The target was a DUF7832 domain-containing protein from Myroides, and the sequence used may represent just one domain of it.

Target sequence: MVKYDDYEWHHSGDFPIDLEHEKGITHIGFFFTWCAVNDLISEAVLEKYREDITAIKKKRLLGGHFLLDFFEGCLLSEQLSEQGNAFVHEYYDGLGSLEGKFSYLDDYIKTFNLNRPDRAYYLDDCWENYFEIEEVIDHRYQQWIEINGKS

Starting binder sequence: MSEEVMELIEELEEQKKKFRDLVSDPEASEEDYEDIKEEMREFVQDVIKKYANSDDEDVRAVVKLIEFYIRPLMIRLERLQ

A model of the two together, with the target as the first chain:
């Protein structure tokens, strides 16, 4: 089992404490939501959490809430199919060879303007924001599939 | 955009580049990984110390972005070596 990300990794925990811990989950949850919608969840997680995964796919539950409730806010290799784990290596970690510079986190920051001095830093964990990043992840996945993946 | 914000963003981009160059280098040593981890740690600590309580909300936002981005990279470097 590999831990790809943890919502607690993204802040020092100093000041102001506690109230911002959950903000480290939003990018993780959006990626997990995308994986669920695109059928990249492992058989084990599908069997154990079928109702929750169905709720995610029907837009009734965001993946971040699911990860906080059942996986301590972590993205884990055991949650994903073989194809999902390969995509994590390519895109989430940004270790793929193709064009060489896209990581998911770079796209997340760019999509929501988090590197600018505007007010977008504090991104809401909501479906409207998920739909915006969904288009970006779709595009990256399609690029990756076309190049590697004569499936 | 203030000069401080621009400078902090440039420093963040430099750290991102160092990470990518390191993990792409098949000749990188354990010492190279430790050196970059320590540099990143000092960068984050220095930025928080100097700017976390800045009166400029844009500067505070960039400090939060730096924490958000760099802290997981330090953890990933331990995993990758």

On the target, the site combined helical Trp9 and His10, the adjoining loop at His11 and Ser12, and a helix bearing Leu105, Asp106 and Ile109. Further loops supplied Asp93, Leu95, Leu114, Asn115 and Pro117. The binder, an 81-residue minibinder with three helices, met this surface mainly through its third helix.

All structures and outcomes here came from computation, and none was measured in an experiment. Each mutant carried one or more replacements in the binder and was compared with the baseline, the best design up to that point.

## Mutant 1: p.Ile75Leu

Binder Ile75, in the third helix, rested against target Trp9. With p.Ile75Leu applied, contact with the target was predicted to weaken sharply. The binder could no longer be placed reliably. Leucine is about as large and oily as isoleucine, so the different branching may have spoiled the fit.

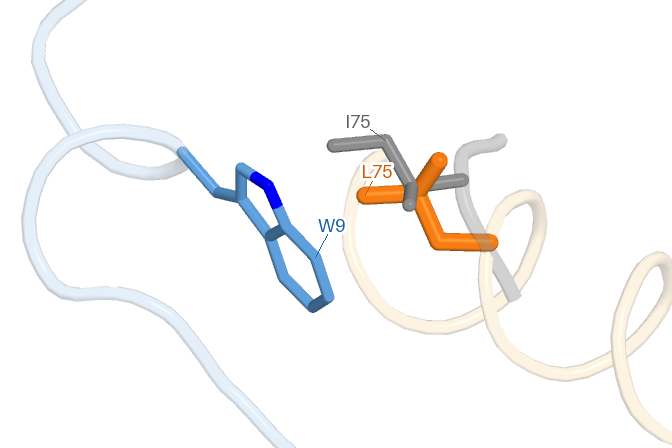
The p.Ile75Leu replacement beside target Trp9, with the old side chain in gray, the new one in orange and the target in blue. Here and below, any dashes link polar atoms that lie close in one sampled model; the discussion ignores those that don't recur across predictions.

## Mutant 2: p.Glu67Asp + p.Leu80Ala

In the third helix, binder Glu67 hydrogen-bonded to the backbone and side chain of target Ser12, while binder Leu80 had no lasting partner. Against the baseline, this pair was predicted to bind more weakly. The new aspartate only grazed target His11 and Ser12, and the alanine made no steady contact. Aspartate was probably too short, though the two replacements were not separated.

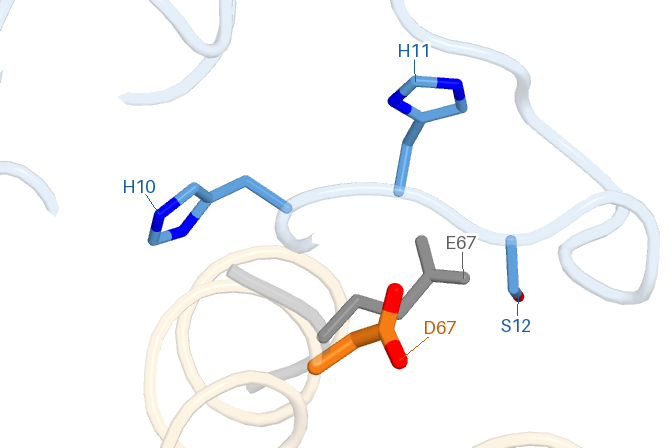
The p.Glu67Asp replacement with target His10, His11 and Ser12.

## Mutant 3: p.Lys64Phe

Binder Lys64, also in the third helix, lay against target Tyr121. The predicted effect of p.Lys64Phe on affinity was severely detrimental. No dependable complex emerged, perhaps because a rigid ring could not fit where a flexible, charged chain had been.

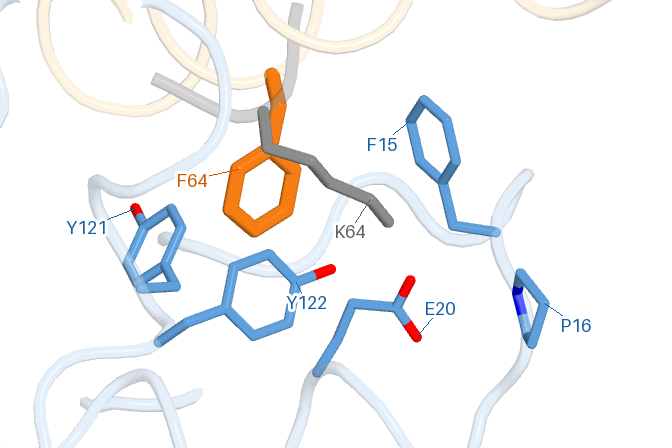
The p.Lys64Phe replacement with target Phe15, Glu20 and Tyr121.

## Mutant 4: p.Leu65Pro

Binder Leu65 nestled among target Ile109, Leu114 and Asn115. When p.Leu65Pro was introduced, binding was expected to weaken greatly. The binder's placement became uncertain. Proline lacks the backbone hydrogen that a helix needs, so it likely distorted the third helix while also removing hydrophobic bulk.

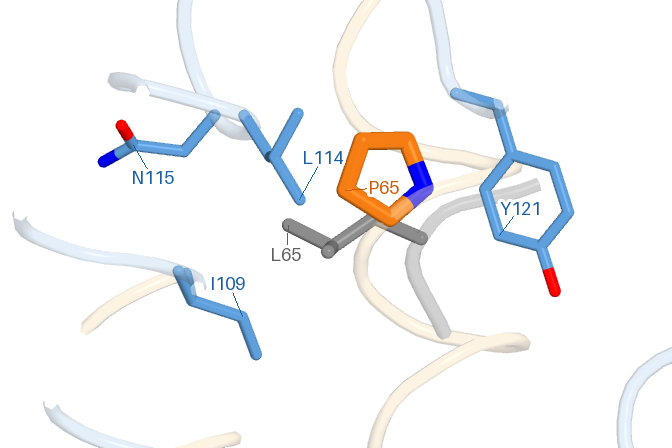
The p.Leu65Pro replacement with target Ile109, Leu114 and Asn115.

## Mutant 5: p.Tyr69Arg

From the third helix, binder Tyr69 lay across target Leu105, Asp106 and Ile109 and hydrogen-bonded to the aspartate. Compared with the baseline, p.Tyr69Arg gave far weaker predicted binding. No trustworthy arrangement was found. Arginine can pair with aspartate, but it was probably a poor substitute for a ring against the two hydrophobic neighbors.

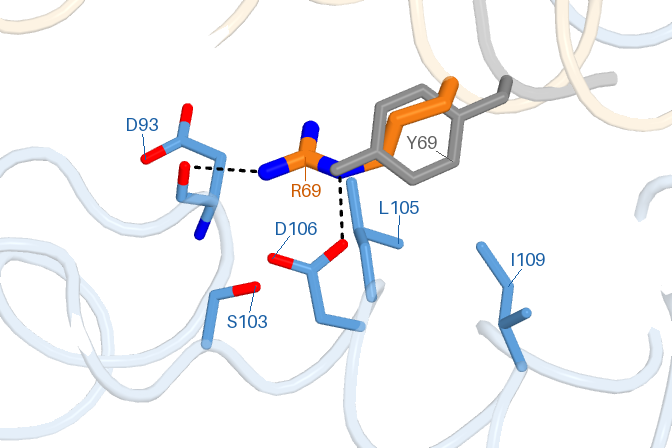
The p.Tyr69Arg replacement with target Leu105, Asp106 and Ile109.

## Mutant 6: p.Leu65Val + p.Tyr69Ile

Binder Leu65 and Tyr69 together covered the target patch around Leu105, Ile109 and Leu114. The computed effect of replacing both was a large loss of affinity. The complex had no reliable geometry. Both new side chains were smaller and less suited to a helix, and isoleucine could not hydrogen-bond to target Asp106, so either could have contributed.

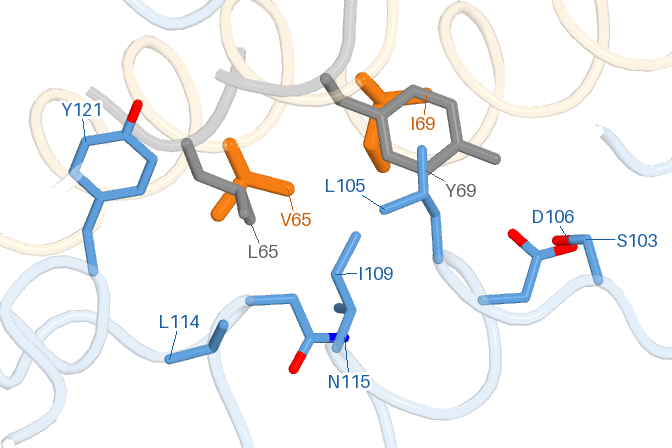
The p.Leu65Val + p.Tyr69Ile replacements with target Leu105, Asp106, Ile109 and Leu114.

## Mutant 7: p.Arg71Lys

Binder Arg71, in the third helix, hydrogen-bonded to the target backbone at Trp9 and His11 and leaned on His11 and Ser12. With p.Arg71Lys in place, the interaction was predicted to weaken. Lysine kept only the bond to target His11, and binder Glu67 lost its bonds to target Ser12. The cost may have come from unsettling this whole group of contacts.

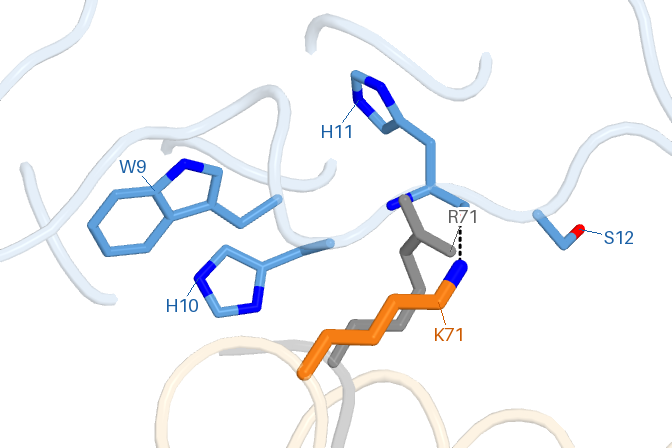
The p.Arg71Lys replacement with target Trp9, His11 and Ser12.

## Mutant 8: p.Arg60Glu

Binder Arg60, early in the third helix, had no stable contact with the target. Relative to the baseline, p.Arg60Glu was predicted to bind more strongly, and it was carried forward. Glutamate found no partner either, although distant binder Arg79 now touched target Val2. The contacts did not explain the gain, but a better charge balance was one possibility.

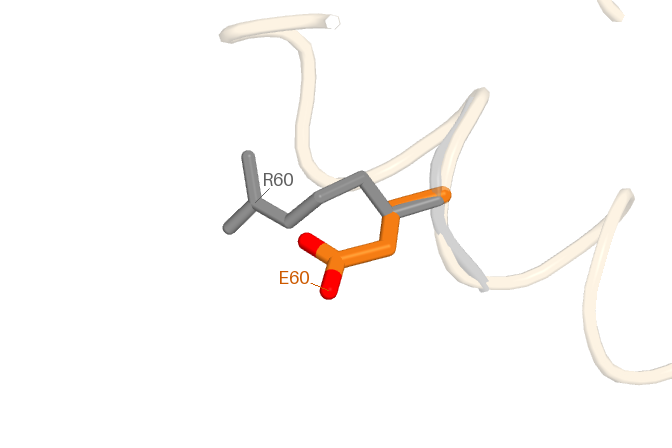
The p.Arg60Glu replacement, with no target residue near enough to draw.

## Mutant 9: p.Ala61Ser

Binder Ala61, in the third helix, sat against target Pro117. The expected effect of p.Ala61Ser on affinity was detrimental, and the baseline stayed. Serine hydrogen-bonded to the backbone of target Arg119, but binder Arg79 lost its contact with target Val2 and its salt bridge to target Asp93. The local bond may have come at the expense of the helix's other end.

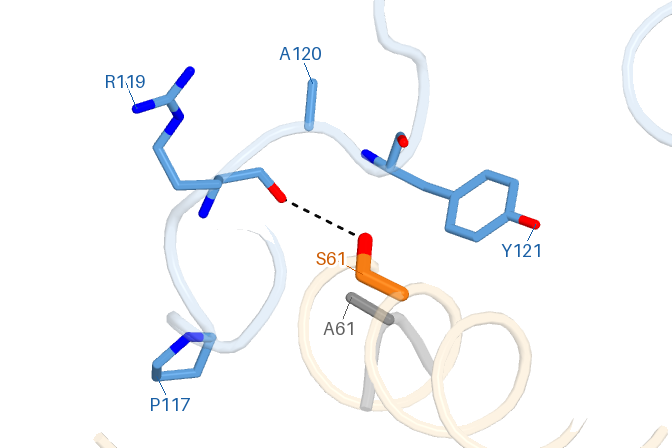
The p.Ala61Ser replacement with target Pro117, Arg119 and Tyr121.

## Mutant 10: p.Lys64Phe

In this baseline, binder Lys64 only brushed target Glu20. When p.Lys64Phe was applied here, binding was predicted to fall steeply. Once more the binder had no convincing placement, suggesting that this position suited a flexible, polar chain better than an aromatic ring.

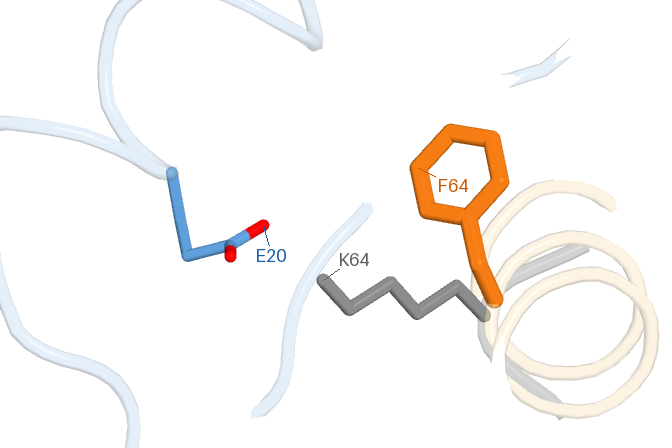
The p.Lys64Phe mutant superimposed on the earlier design's bound position, with target Glu20.

## Mutant 11: p.Ile48Lys

Binder Ile48, in the second helix, made no persistent target contact. Against the baseline, p.Ile48Lys was weaker in predicted binding. Lysine gained a hydrogen bond to target Ser12 and a salt bridge to target Asp14. However, binder Glu67 now lay near that same negative aspartate, and binder Arg76 lost a bond to the backbone of target Asp93. Those costs plausibly outweighed the gains.

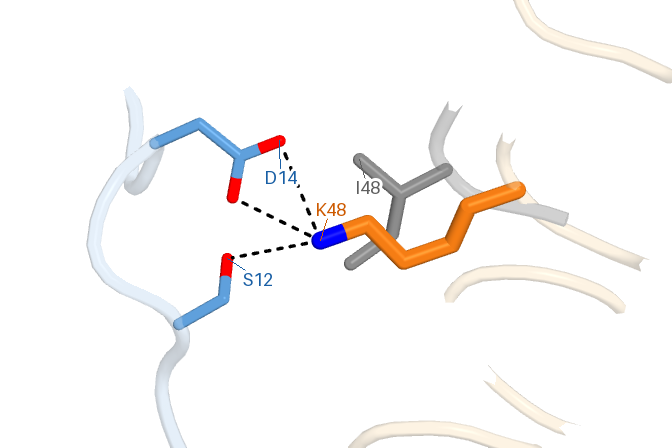
The p.Ile48Lys replacement with target Ser12 and Asp14.

## Mutant 12: p.Glu67Asn

Binder Glu67 touched target His11 and hydrogen-bonded to target Ser12. The modelled effect of p.Glu67Asn on affinity was unfavorable. Asparagine lay against target Phe15 instead, and other binder residues picked up contacts with target Phe15 and Ile17. These apparently could not make up for the hydrogen bonds that the shorter side chain gave up.

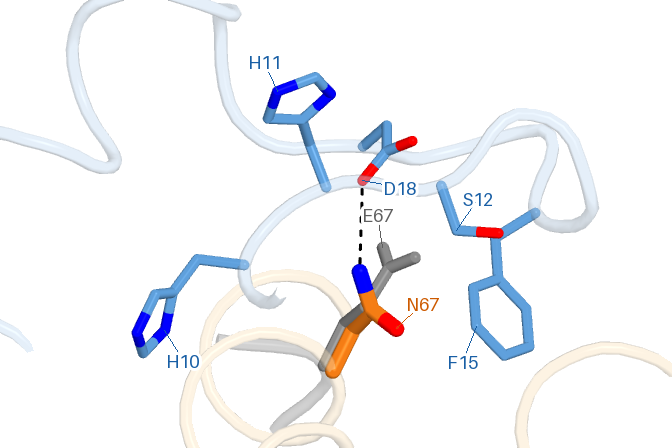
The p.Glu67Asn replacement with target His11, Ser12 and Phe15.

## Mutant 13: p.Val44Ile + p.Ile75His

Binder Val44, in the second helix, had no regular target partner, while binder Ile75 met target Trp9. With both replacements applied, binding was predicted to strengthen, and the pair joined the baseline. Position 44 still made no steady contact, histidine stayed against the tryptophan, and binder Glu67 lost its bond to the side chain of target Ser12. Ring-to-ring contact or better packing within the binder might have helped, but neither replacement was tested alone.

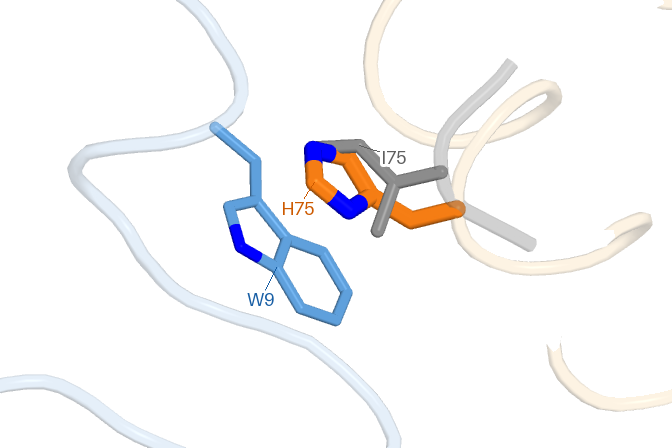
The p.Ile75His replacement with target Trp9.

## Mutant 14: p.Asp58Phe + p.Tyr69Leu

Binder Asp58, early in the third helix, touched target Pro117, and binder Tyr69 covered target Leu105 and Ile109 while bonding to Asp106. Next to the baseline, this mutant was predicted to bind far more weakly. It could not be positioned with any certainty. Losing the tyrosine was a plausible cause, given earlier mutants, though the new phenylalanine may have shared the blame.

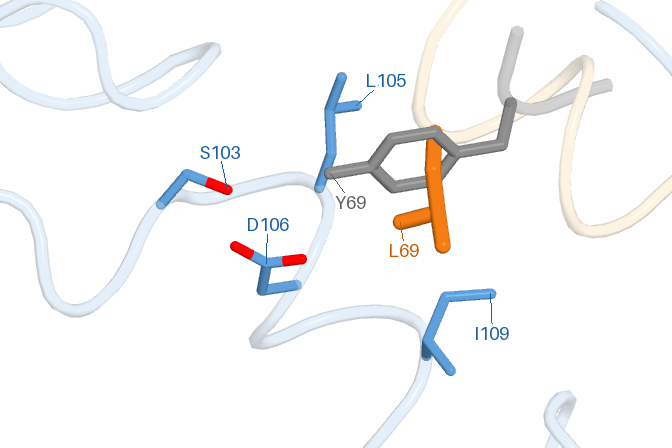
The p.Tyr69Leu replacement with target Leu105, Asp106 and Ile109.

## Mutant 15: p.Glu67Lys

Binder Glu67 still rested on target Ser12 and hydrogen-bonded to its backbone. For predicted affinity, p.Glu67Lys was detrimental. Lysine made only glancing contact with target Trp9 and His10. Its charged amine cannot accept a hydrogen bond as glutamate does, which probably cost it the link to the loop.

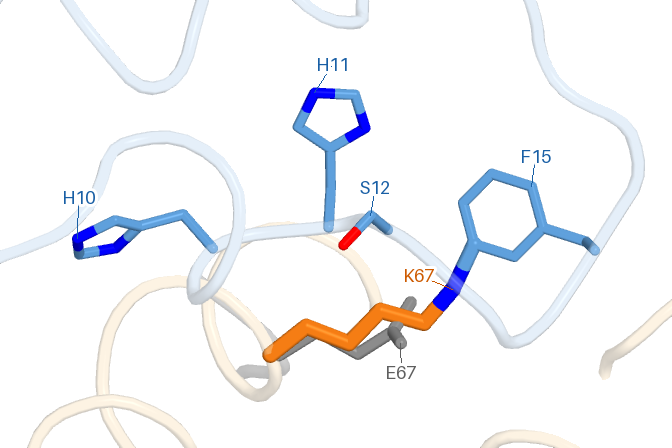
The p.Glu67Lys replacement with target His10, His11 and Ser12.

## Mutant 16: p.Ala61Ser

By now, binder Ala61 only skimmed target Arg119 and Tyr121. When p.Ala61Ser was applied to this baseline, binding was expected to strengthen, and the replacement was kept. Serine made no lasting target contact, so the contacts offered no explanation. The same replacement had hurt before p.Val44Ile + p.Ile75His arrived, suggesting that its effect depended on how the rest of the binder sat.

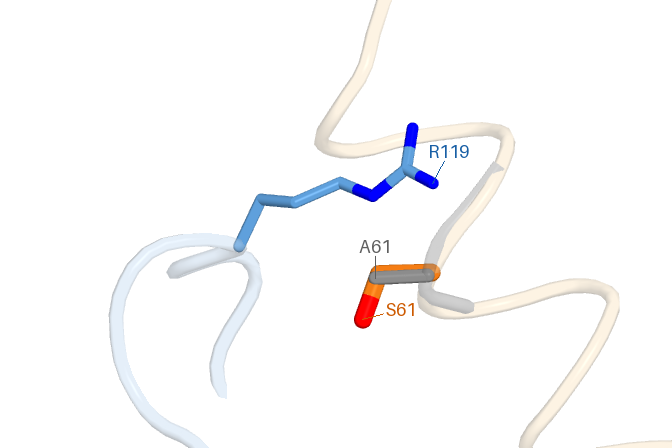
The p.Ala61Ser replacement with target Arg119.

## Mutant 17: p.Arg71Leu

Binder Arg71 now had only faint contact with target Trp9, His11 and Ser12. Compared with the baseline, p.Arg71Leu was about equivalent in predicted binding and was not adopted. Leucine settled against target His11 and Ser12. With arginine's earlier hydrogen bonds already absent, simple packing may have been a fair exchange.

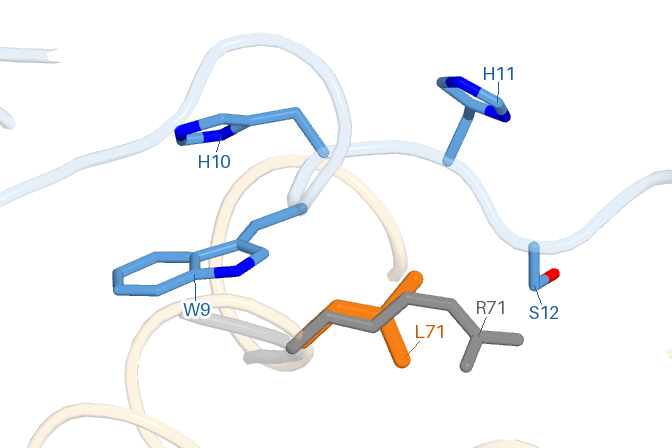
The p.Arg71Leu replacement with target Trp9, His11 and Ser12.

## Mutant 18: p.Ser24Leu + p.Tyr69Phe

Binder Ser24, in the first helix, had no steady partner, while binder Tyr69 held its hydrogen bond to target Asp106. The pair's predicted effect on affinity was strongly detrimental. Leucine just reached target Leu95, and binder Met1 and Val5 lost touch with target Pro117. Phenylalanine preserved the ring's packing but lacked the hydroxyl for the hydrogen bond, a likely part of the loss.

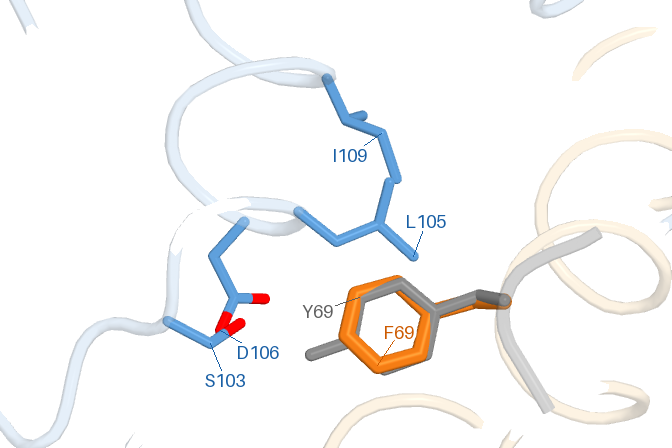
The p.Tyr69Phe replacement with target Leu105, Asp106 and Ile109.

## Mutant 19: p.Lys18Ala + p.Tyr69Phe

Binder Lys18, in the first helix, made no consistent target contact, and binder Tyr69 engaged target Leu105, Asp106 and Ile109. With these replacements applied, binding was predicted to weaken. Alanine found no partner, and phenylalanine again kept the packing without the hydrogen bond. The repeated loss pointed to the hydroxyl, although p.Tyr69Phe was never tested alone.

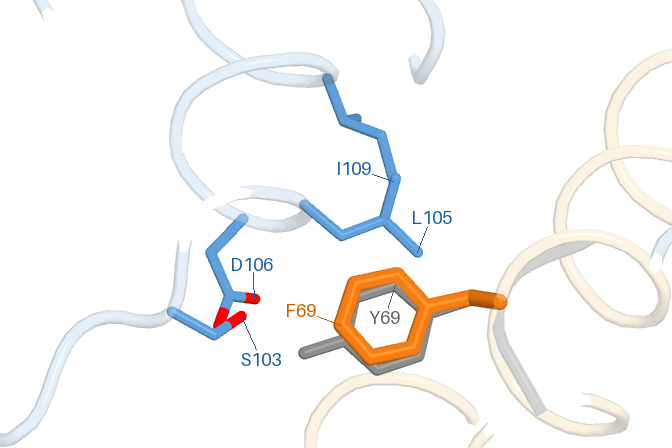
The p.Tyr69Phe replacement with target Ser103, Leu105, Asp106 and Ile109.

## The resulting design

The best design was mutant 16, which carried p.Val44Ile + p.Arg60Glu + p.Ala61Ser + p.Ile75His. Its predicted binding was far better than that of the starting binder, and its interface was modelled with confidence.

Final binder sequence: MSEEVMELIEELEEQKKKFRDLVSDPEASEEDYEDIKEEMREFIQDVIKKYANSDDEDVESVVKLIEFYIRPLMHRLERLQ

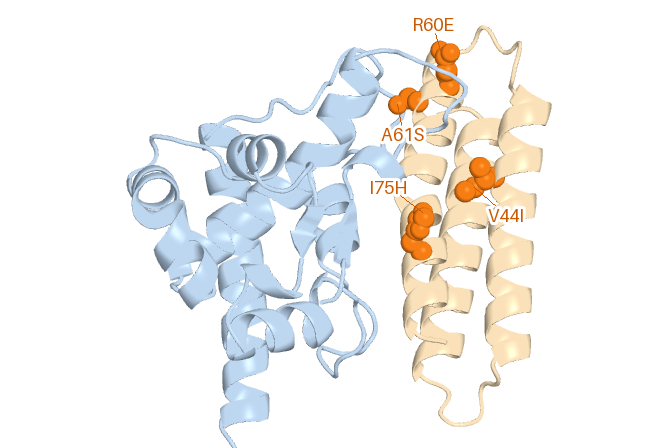
The whole final complex, with the target in pale blue, the binder in pale orange and the side chains that differ from the start as orange spheres.

## What this target wanted

The predictions favored an unbroken third helix with large side chains at its center. Binder Leu65 supplied hydrophobic bulk against target Ile109 and Leu114, and binder Tyr69 offered both a ring for target Leu105 and Ile109 and a hydroxyl for target Asp106. Binder Phe68 contacted target His10, His27, Leu105 and Tyr108, and binder Pro72 met target Trp9 and His10, though neither was varied.

Around that center, the predictions favored a long hydrogen-bond acceptor, glutamate, at binder position 67 for target Ser12, and lysine at position 64, which ended up paired with target Glu20. Against target Trp9, position 75 accommodated isoleucine, or histidine in the company of binder Ile44. Position 71 tolerated leucine once arginine's bonds had faded. Salt bridges from binder Lys16 to target Asp106, and from binder Arg76 and Arg79 to target Asp93, lined the edges but were not tested directly.

The predictions argued against proline at binder position 65, phenylalanine at 64, leucine at 75, lysine at 48 or 71, shorter or positive side chains at 67, and every mutant that gave up Tyr69. A new hydrogen bond or salt bridge did not ensure a gain when other contacts slipped. Most of the retained replacements made no steady target contact, so the predictions favored preserving the central residues while exploring the positions around them, and retesting such replacements as the binder changed.